# Designing a minibinder against a Chloroflexota VOC domain protein

The target is a VOC domain-containing protein from a Chloroflexota bacterium.

Target sequence: MIKAVSALRLAVADVERSLNFYKQLGFQEIPGDGPAREVRSNWFRIRLEKRESERGSTGLRVCISVDDVDDYAKHLKSKRIRISREAAGKSEELVIADPDGYSLLFFATKGIAQKGEASHRPRS

Starting minibinder: SNIDHSVVPIPKAEFSGKPAVMVSFSASKSLLDEIEEKVAEIQRLGKKRGGEPLPKVRIELDDQVTTMFGVEFDDLDVMLDFAEEVEELLN

Folding the sequences together gives this model.
């Protein structure tokens, strides 16, 4: 019996370009030989598959928890990734677009370490 | 409530080598607050059993949301007990 899958499949115009982008976000490449490439952040996998046709219009947004939104924003800026912020009830959410226009949102989790040790790093 | 769920025990997760329980909820975005309350409760129960909450991912597509998260454990039997507890909570 196939277990539930924790991977998101994204159709992209240029698999290598998208792979490099997700690696800049902090995802790690899962080694493989096929034309599709896969990246992972902890348990979450993204499978990048080549698409030549125009992407369909979509309201897709991938929202990913991070330990500290301000530290992650600094990381994204160091990679020269353009960031927007959304006032969807929290000023701590970061929004970016991937190379194909897929929306990614990063937030601090309410039920995990919202005030955890990593979120209260002693340095700054 | 109209929230679909799944509870998947993983004896040896590829991302850590440790036992984990992965949970998902799918529903209309209008139920997001209820979903977040369920996530918090499950994570709290996992922490009480010595589990470590894993990062959460939410996929929003049109008016639908799927929230996926998990709890990781050092001990297989503790993970299995937690998975059963979560199934009982959600059914």
């Amino acid at each position: 019996m196939i277990k539930a899958v924790s991977a998101l499949r994204l159709a992209v115009a240029d698999v290598e370009r998208s792979l490099n982008f997700y690696k800049q976000l902090g995802f790690q490449e899962i080694p493989g030989d096929g034309p599709a490439r896969e990246v992972r952040s902890n348990w979450f996998r993204i499978r990048l598959e080549k698409r030549e046709s125009e992407r369909g219009s979509t309201g897709l947004r991938v929202c990913i928890s991070v330990d500290d939104v301000d530290d992650y924003a600094k990381h994204l800026k160091s990679k020269r990734i353009r960031i927007s912020r959304e006032a969807a009830g929290k000023s701590e959410e970061l929004v970016i677009a991937d190379p194909d226009g897929y929306s990614l949102l990063f937030f601090a989790t309410k039920g995990i370490a919202q005030k955890g040790e990593a979120s209260h790093r002693p340095r700054s | 409530s109209n929230i679909d769920h799944s509870v998947v025990p993983i004896p040896k997760a590829e991302f850590s080598g440790k036992p984990a329980v992965m949970v998902s909820f799918s529903a209309s975005k209008s139920l997001l607050d209820e979903i977040e309350e369920k996530v918090a409760e499950i994570q709290r129960l996992g922490k009480k059993r010595g589990g470590e909450p894993l990062p959460k991912v939410r996929i929003e597509l049109d008016d639908q949301v799927t929230t996926m998260f998990g709890v990781e454990f050092d001990d297989l039997d503790v993970m299995l007990d937690f998975a059963e507890e979560v199934e009982e909570l959600l059914n």

All structures and binding effects here are computed by a model, not measured.

## The third strand and nearby loops

The first step makes K12D and K56Q in the binder, which together seem to leave predicted affinity about intact. Position 12 has no steady contact either way. Q56, like the lysine, hydrogen-bonds through its backbone to target S65 and rests against target F107, so the positive charge looks dispensable. The starting design remains the reference.

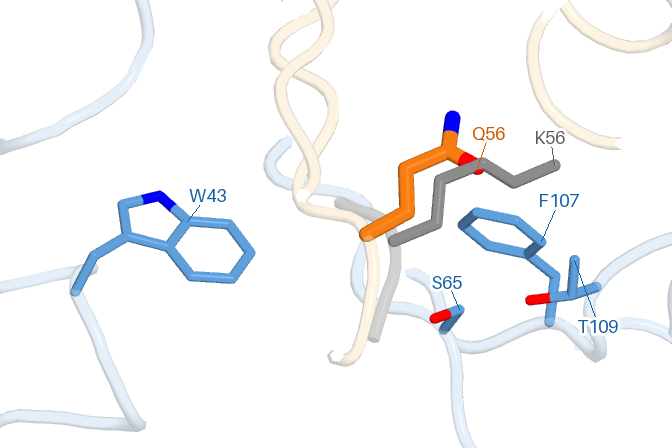
K56Q near target S65 and F107, with the old side chain gray, the new one orange and target residues blue. Throughout, dashed lines are the polar contacts of just the one model drawn; the discussion ignores those that don't recur across predictions.

What F15S and I59F produce is far weaker predicted binding. S15 trades the phenylalanine's contact with target W43 for one with R40. F59 keeps target V62 and reaches L8 and F44 too, so more contacts need not mean a better fit. The ring may be too bulky, or the lost W43 contact may matter.

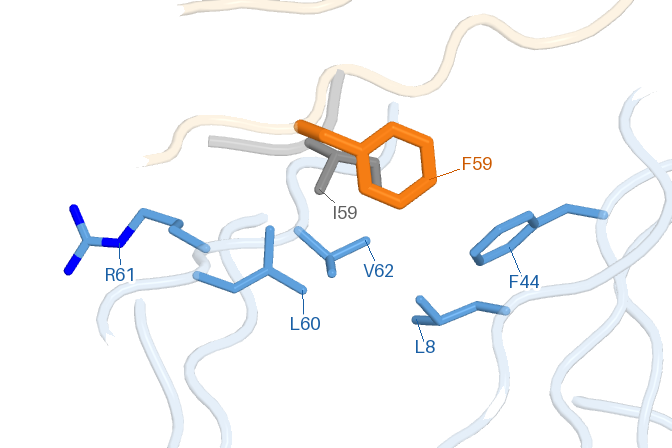
I59F beside target L8, F44 and V62.

M22F, P55L and K56Q in the binder strengthen predicted binding, and all three enter the reference. The pose shifts, with F22 lying against target W43 as the methionine did. L55 keeps the proline's backbone bond to W43 and its contact with N42, and adds target S41 and I64. Extra hydrophobic burial is a plausible reason, particularly as K56Q makes little apparent difference in the first step, but no edit is isolated.

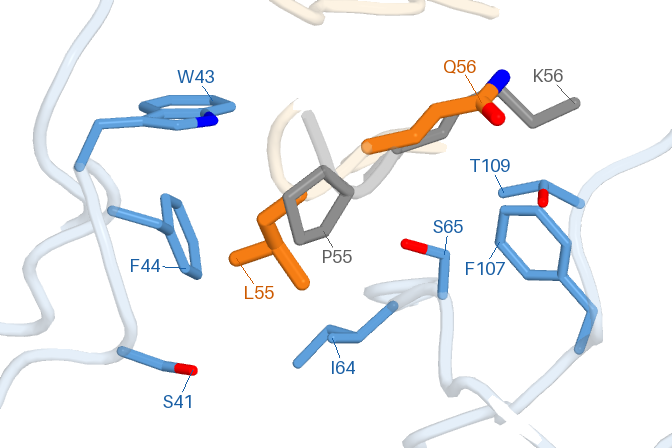
K56Q and P55L among target S41, W43, I64, S65 and F107.

F22V with L55T, compared with this new reference, produces looser predicted binding. V22 still meets target W43, though with a smaller side chain. T55 exchanges the leucine's packing for hydrogen bonds to target S41, N42 and H120, while the pose moves and binder E14 loses its salt bridge to target R45. Polar bonds apparently do not repay these losses.

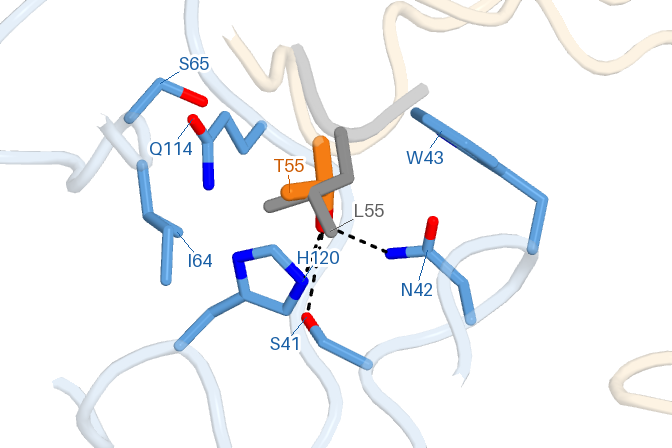
L55T with target S41, N42, W43 and H120.

The binder bearing E36D and Q56L is expected to engage the target about as tightly as the reference does, and neither edit is kept. The shorter D36 gives up a salt bridge to target K110, suggesting that this helix contact counts for little. L56 preserves the bonds to target S65, which need only its backbone, and still leans on F107.

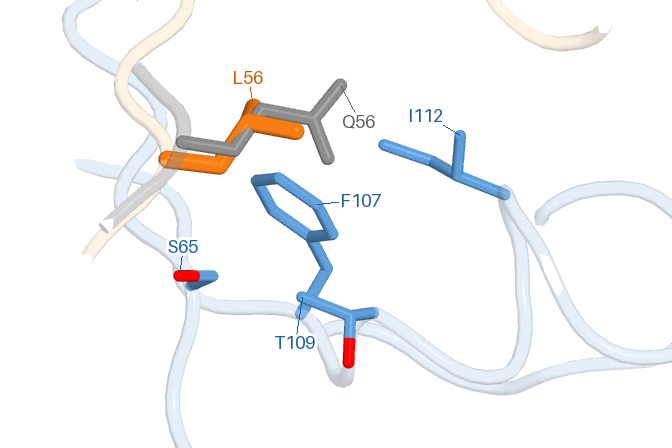
Q56L next to target S65 and F107.

For Q56D with V57S, the model reports severely impaired binding. It cannot place the binder with confidence, so there are no new contacts to read. In the reference, V57 sits against target W43 and F44. Serine would strip away that hydrophobic surface, and aspartate is a poor strand former, so either could undermine the pairing.

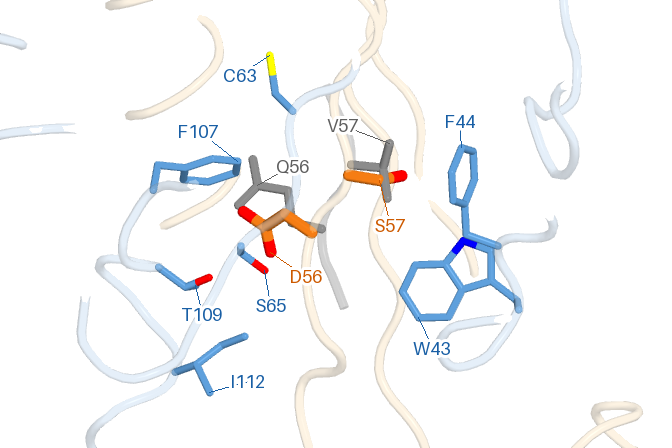
Q56D and V57S with target W43, F44, S65 and F107.

## The N-terminal segment and the helix

V7K and F15P seem to enhance predicted affinity, and both are carried into the reference. K7 makes no steady contact, and P15 keeps target N42 but lets go of W43. The gains lie elsewhere in a shifted pose: binder I10, F22 and L55 pick up target I2, V5 and S119, respectively, though some contacts go, including the E14 salt bridge. Proline may reshape the loop and reseat the binder, but the edited residues' own contacts do not explain the result.

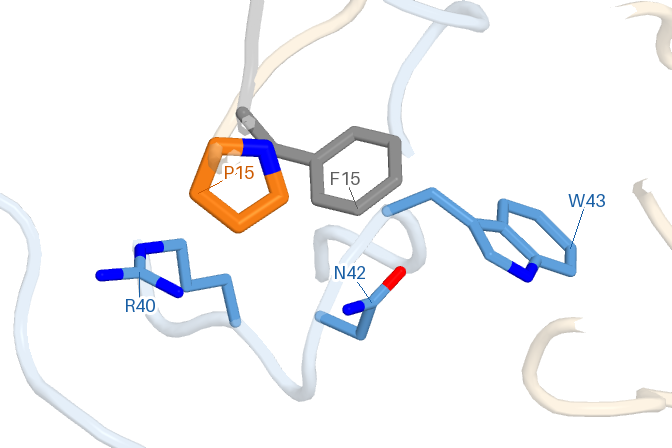
F15P near target R40, N42 and W43.

What A40L, K47E and E52I yield is weaker modelled binding. The original residues only graze target I112, G116 and E117, and of the replacements just L40 brushes the target, at K110. The pose shifts and the newly won contacts with target I2, V5 and S119 disappear, so the cost is probably indirect.

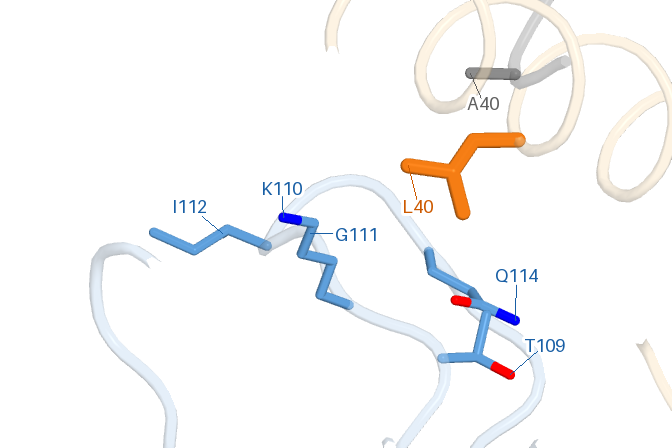
A40L beside target K110 and I112.

## Along the paired strands

R58F, L61M and M68A in the binder greatly weaken predicted binding. F58 retains the backbone bond and packing with target C63 and adds F107. M61 only skims target L60, where the leucine sat firmly, while A68 touches target V5 and W43. The binder moves and loses its hold on target I2 and I112, and any of the three edits could be responsible.

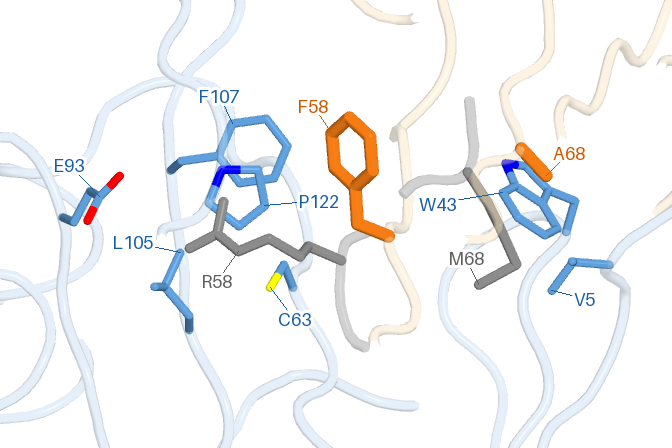
R58F and M68A with target V5, W43, C63 and F107.

A40N, Q56N and V57I give predicted binding roughly equivalent to that of the reference, which stays. N40 is clear of the target, N56 keeps the pairing with target S65 and adds a hydrogen bond to Q114, and I57 extends from target W43 and F44 to I64. Losses elsewhere, at target I2 and I112, may offset these gains. Isoleucine, branched like valine, appears acceptable at 57.

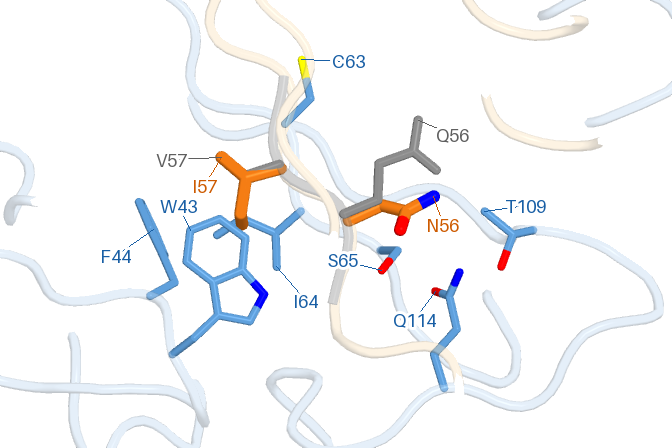
Q56N and V57I among target W43, F44, I64, S65 and Q114.

The binder carrying E14P, I59Y and L61H is predicted to hold the target less tightly than the reference does. Position 14 is marginal before and after. Y59 keeps target V62, adds L60 and hydrogen-bonds to the backbone of V5, while H61 lies against target G59 and L60. The pose shifts, giving binder R58 a salt bridge with target E93 but bringing binder K29 near the like-charged target R61. Both aromatics tried at 59 occur in poorer designs, hinting at limited room.

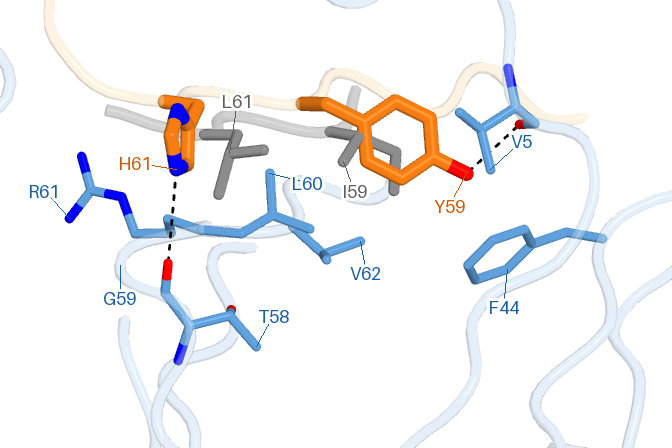
I59Y and L61H with target V5, G59, L60 and V62.

For P15L with Q56F, the model indicates impaired binding. L15 adds target R40 to the N42 contact, and F56 makes the same contacts with target S65 and F107 as the glutamine. These contacts offer no explanation, though losing the proline's rigidity is one possibility.

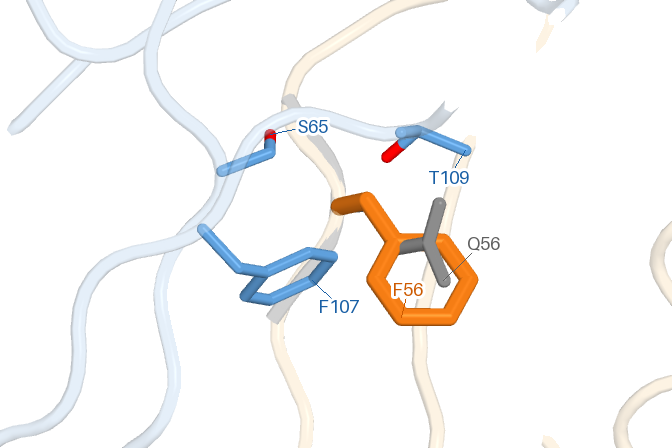
Q56F next to target S65 and F107.

P15L with R58Y seems to diminish predicted affinity sharply. L15 again touches target R40 and N42, and Y58 keeps C63 and adds F107, while the binder's contacts from I10 and F22 to target I2 and V5 vanish. With P15L common to this step and the previous one, R58Y looks more costly than Q56F. A ring may suit this spot near the acidic target E93 less well than a flexible, positive arginine.

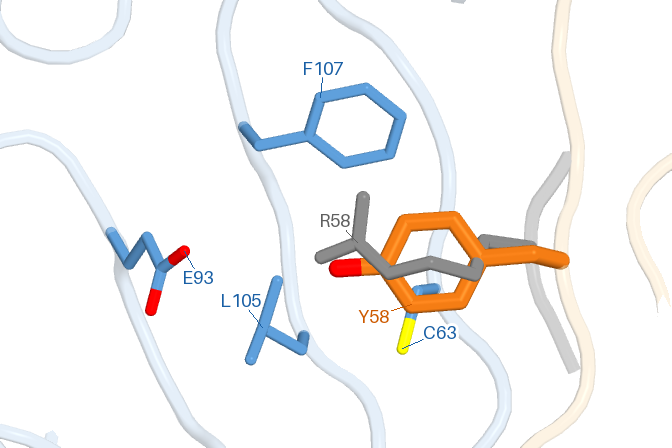
R58Y near target C63, E93 and F107.

What K12N and R58L produce is weaker computed binding. N12 loses a glancing contact with target K3, and L58 keeps the arginine's bond and packing with target C63. Yet the pose shifts, and the binder slips off target I2 and I112. Every replacement of R58 removes its charge and accompanies a decline, though never as a lone edit.

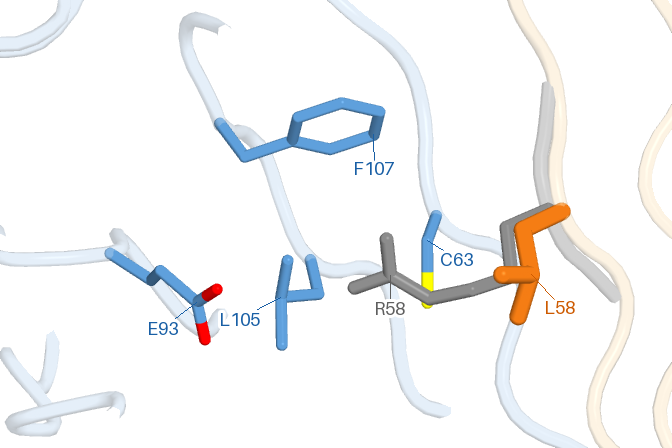
R58L near target C63 and E93.

Q56N and V57M in the binder weaken predicted binding drastically. N56 stays paired with target S65 but rests on T109 instead of F107. M57 still meets target W43 and F44, while outlying contacts with target I2, V5 and S119 are lost. Since Q56N is tolerated alongside V57I, methionine is the likelier cause, perhaps because a long, unbranched side chain braces the strand less well.

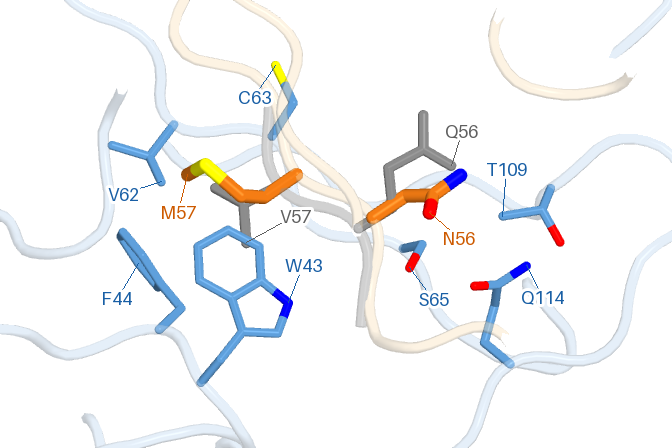
Q56N and V57M with target W43, F44, S65 and T109.

## The loop before the third strand

L54G with Q56K, set against the reference, produces about equivalent predicted binding and is not adopted. Glycine gives up the leucine's contact with target W43 and only grazes S65, while K56 keeps the usual contacts with target S65 and F107. The side chain at 54 therefore appears to contribute little.

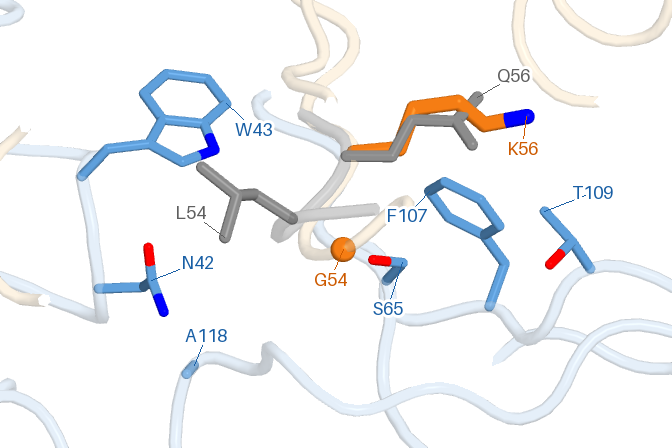
Q56K and L54G with target W43, S65 and F107.

The binder bearing F22Q, L55H and D62E is modelled as engaging the target less tightly than the reference does. Q22 swaps packing on target V5 and W43 for a hydrogen bond to S6. H55 bonds to target S41 and keeps the backbone bond to W43, but surrenders the leucine's packing on W43, F44, I64, S119 and H120. E62 loses the backbone pairing with target G59. As with F22V and L55T, new hydrogen bonds seem a poor trade for hydrophobic contact.

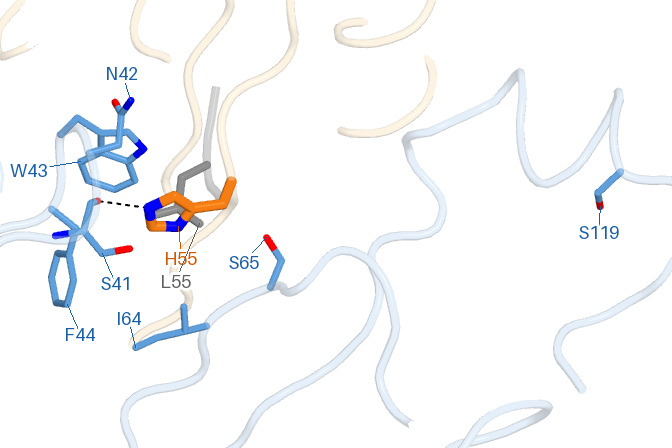
L55H among target S41, W43, F44 and I64.

## What the target asks of a binder

The best design carries V7K, F15P, M22F, P55L and K56Q. It is predicted to bind far better than the start, with a confidently modelled interface.

Final sequence: SNIDHSKVPIPKAEPSGKPAVFVSFSASKSLLDEIEEKVAEIQRLGKKRGGEPLLQVRIELDDQVTTMFGVEFDDLDVMLDFAEEVEELLN

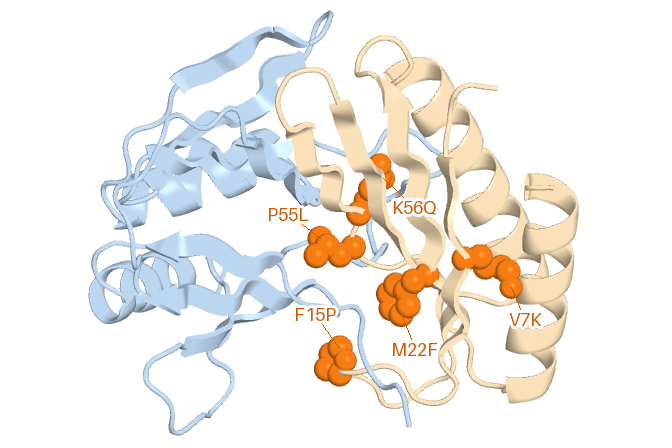
The final complex, with the target pale blue, the binder pale orange and side chains that differ from the start as orange spheres.

The predictions favor a binder that extends the target's sheet, with the backbones of binder 56, 58, 60 and 62 pairing with target S65, C63, R61 and G59. Around target W43 and F44 they favor hydrophobic side chains: leucine at binder 55, valine or isoleucine at 57, and phenylalanine at 22, which also reaches target V5. Further along, they favor keeping binder R58, and the aliphatic I59 and L61 against target V62 and L60. Proline at 15, introduced with K7, accompanies the preferred pose, in which binder I10 meets target I2.

Binder position 56 is permissive, accepting lysine, glutamine, leucine and, in one setting, asparagine, and the side chains at 36 and 54 seem to matter little. The predictions argue against polar residues at 22 and 55, serine or methionine at 57, aromatics at 59, and hydrophobic replacements for R58. Because edits always come in groups, these preferences are inferences, firmest where several steps agree.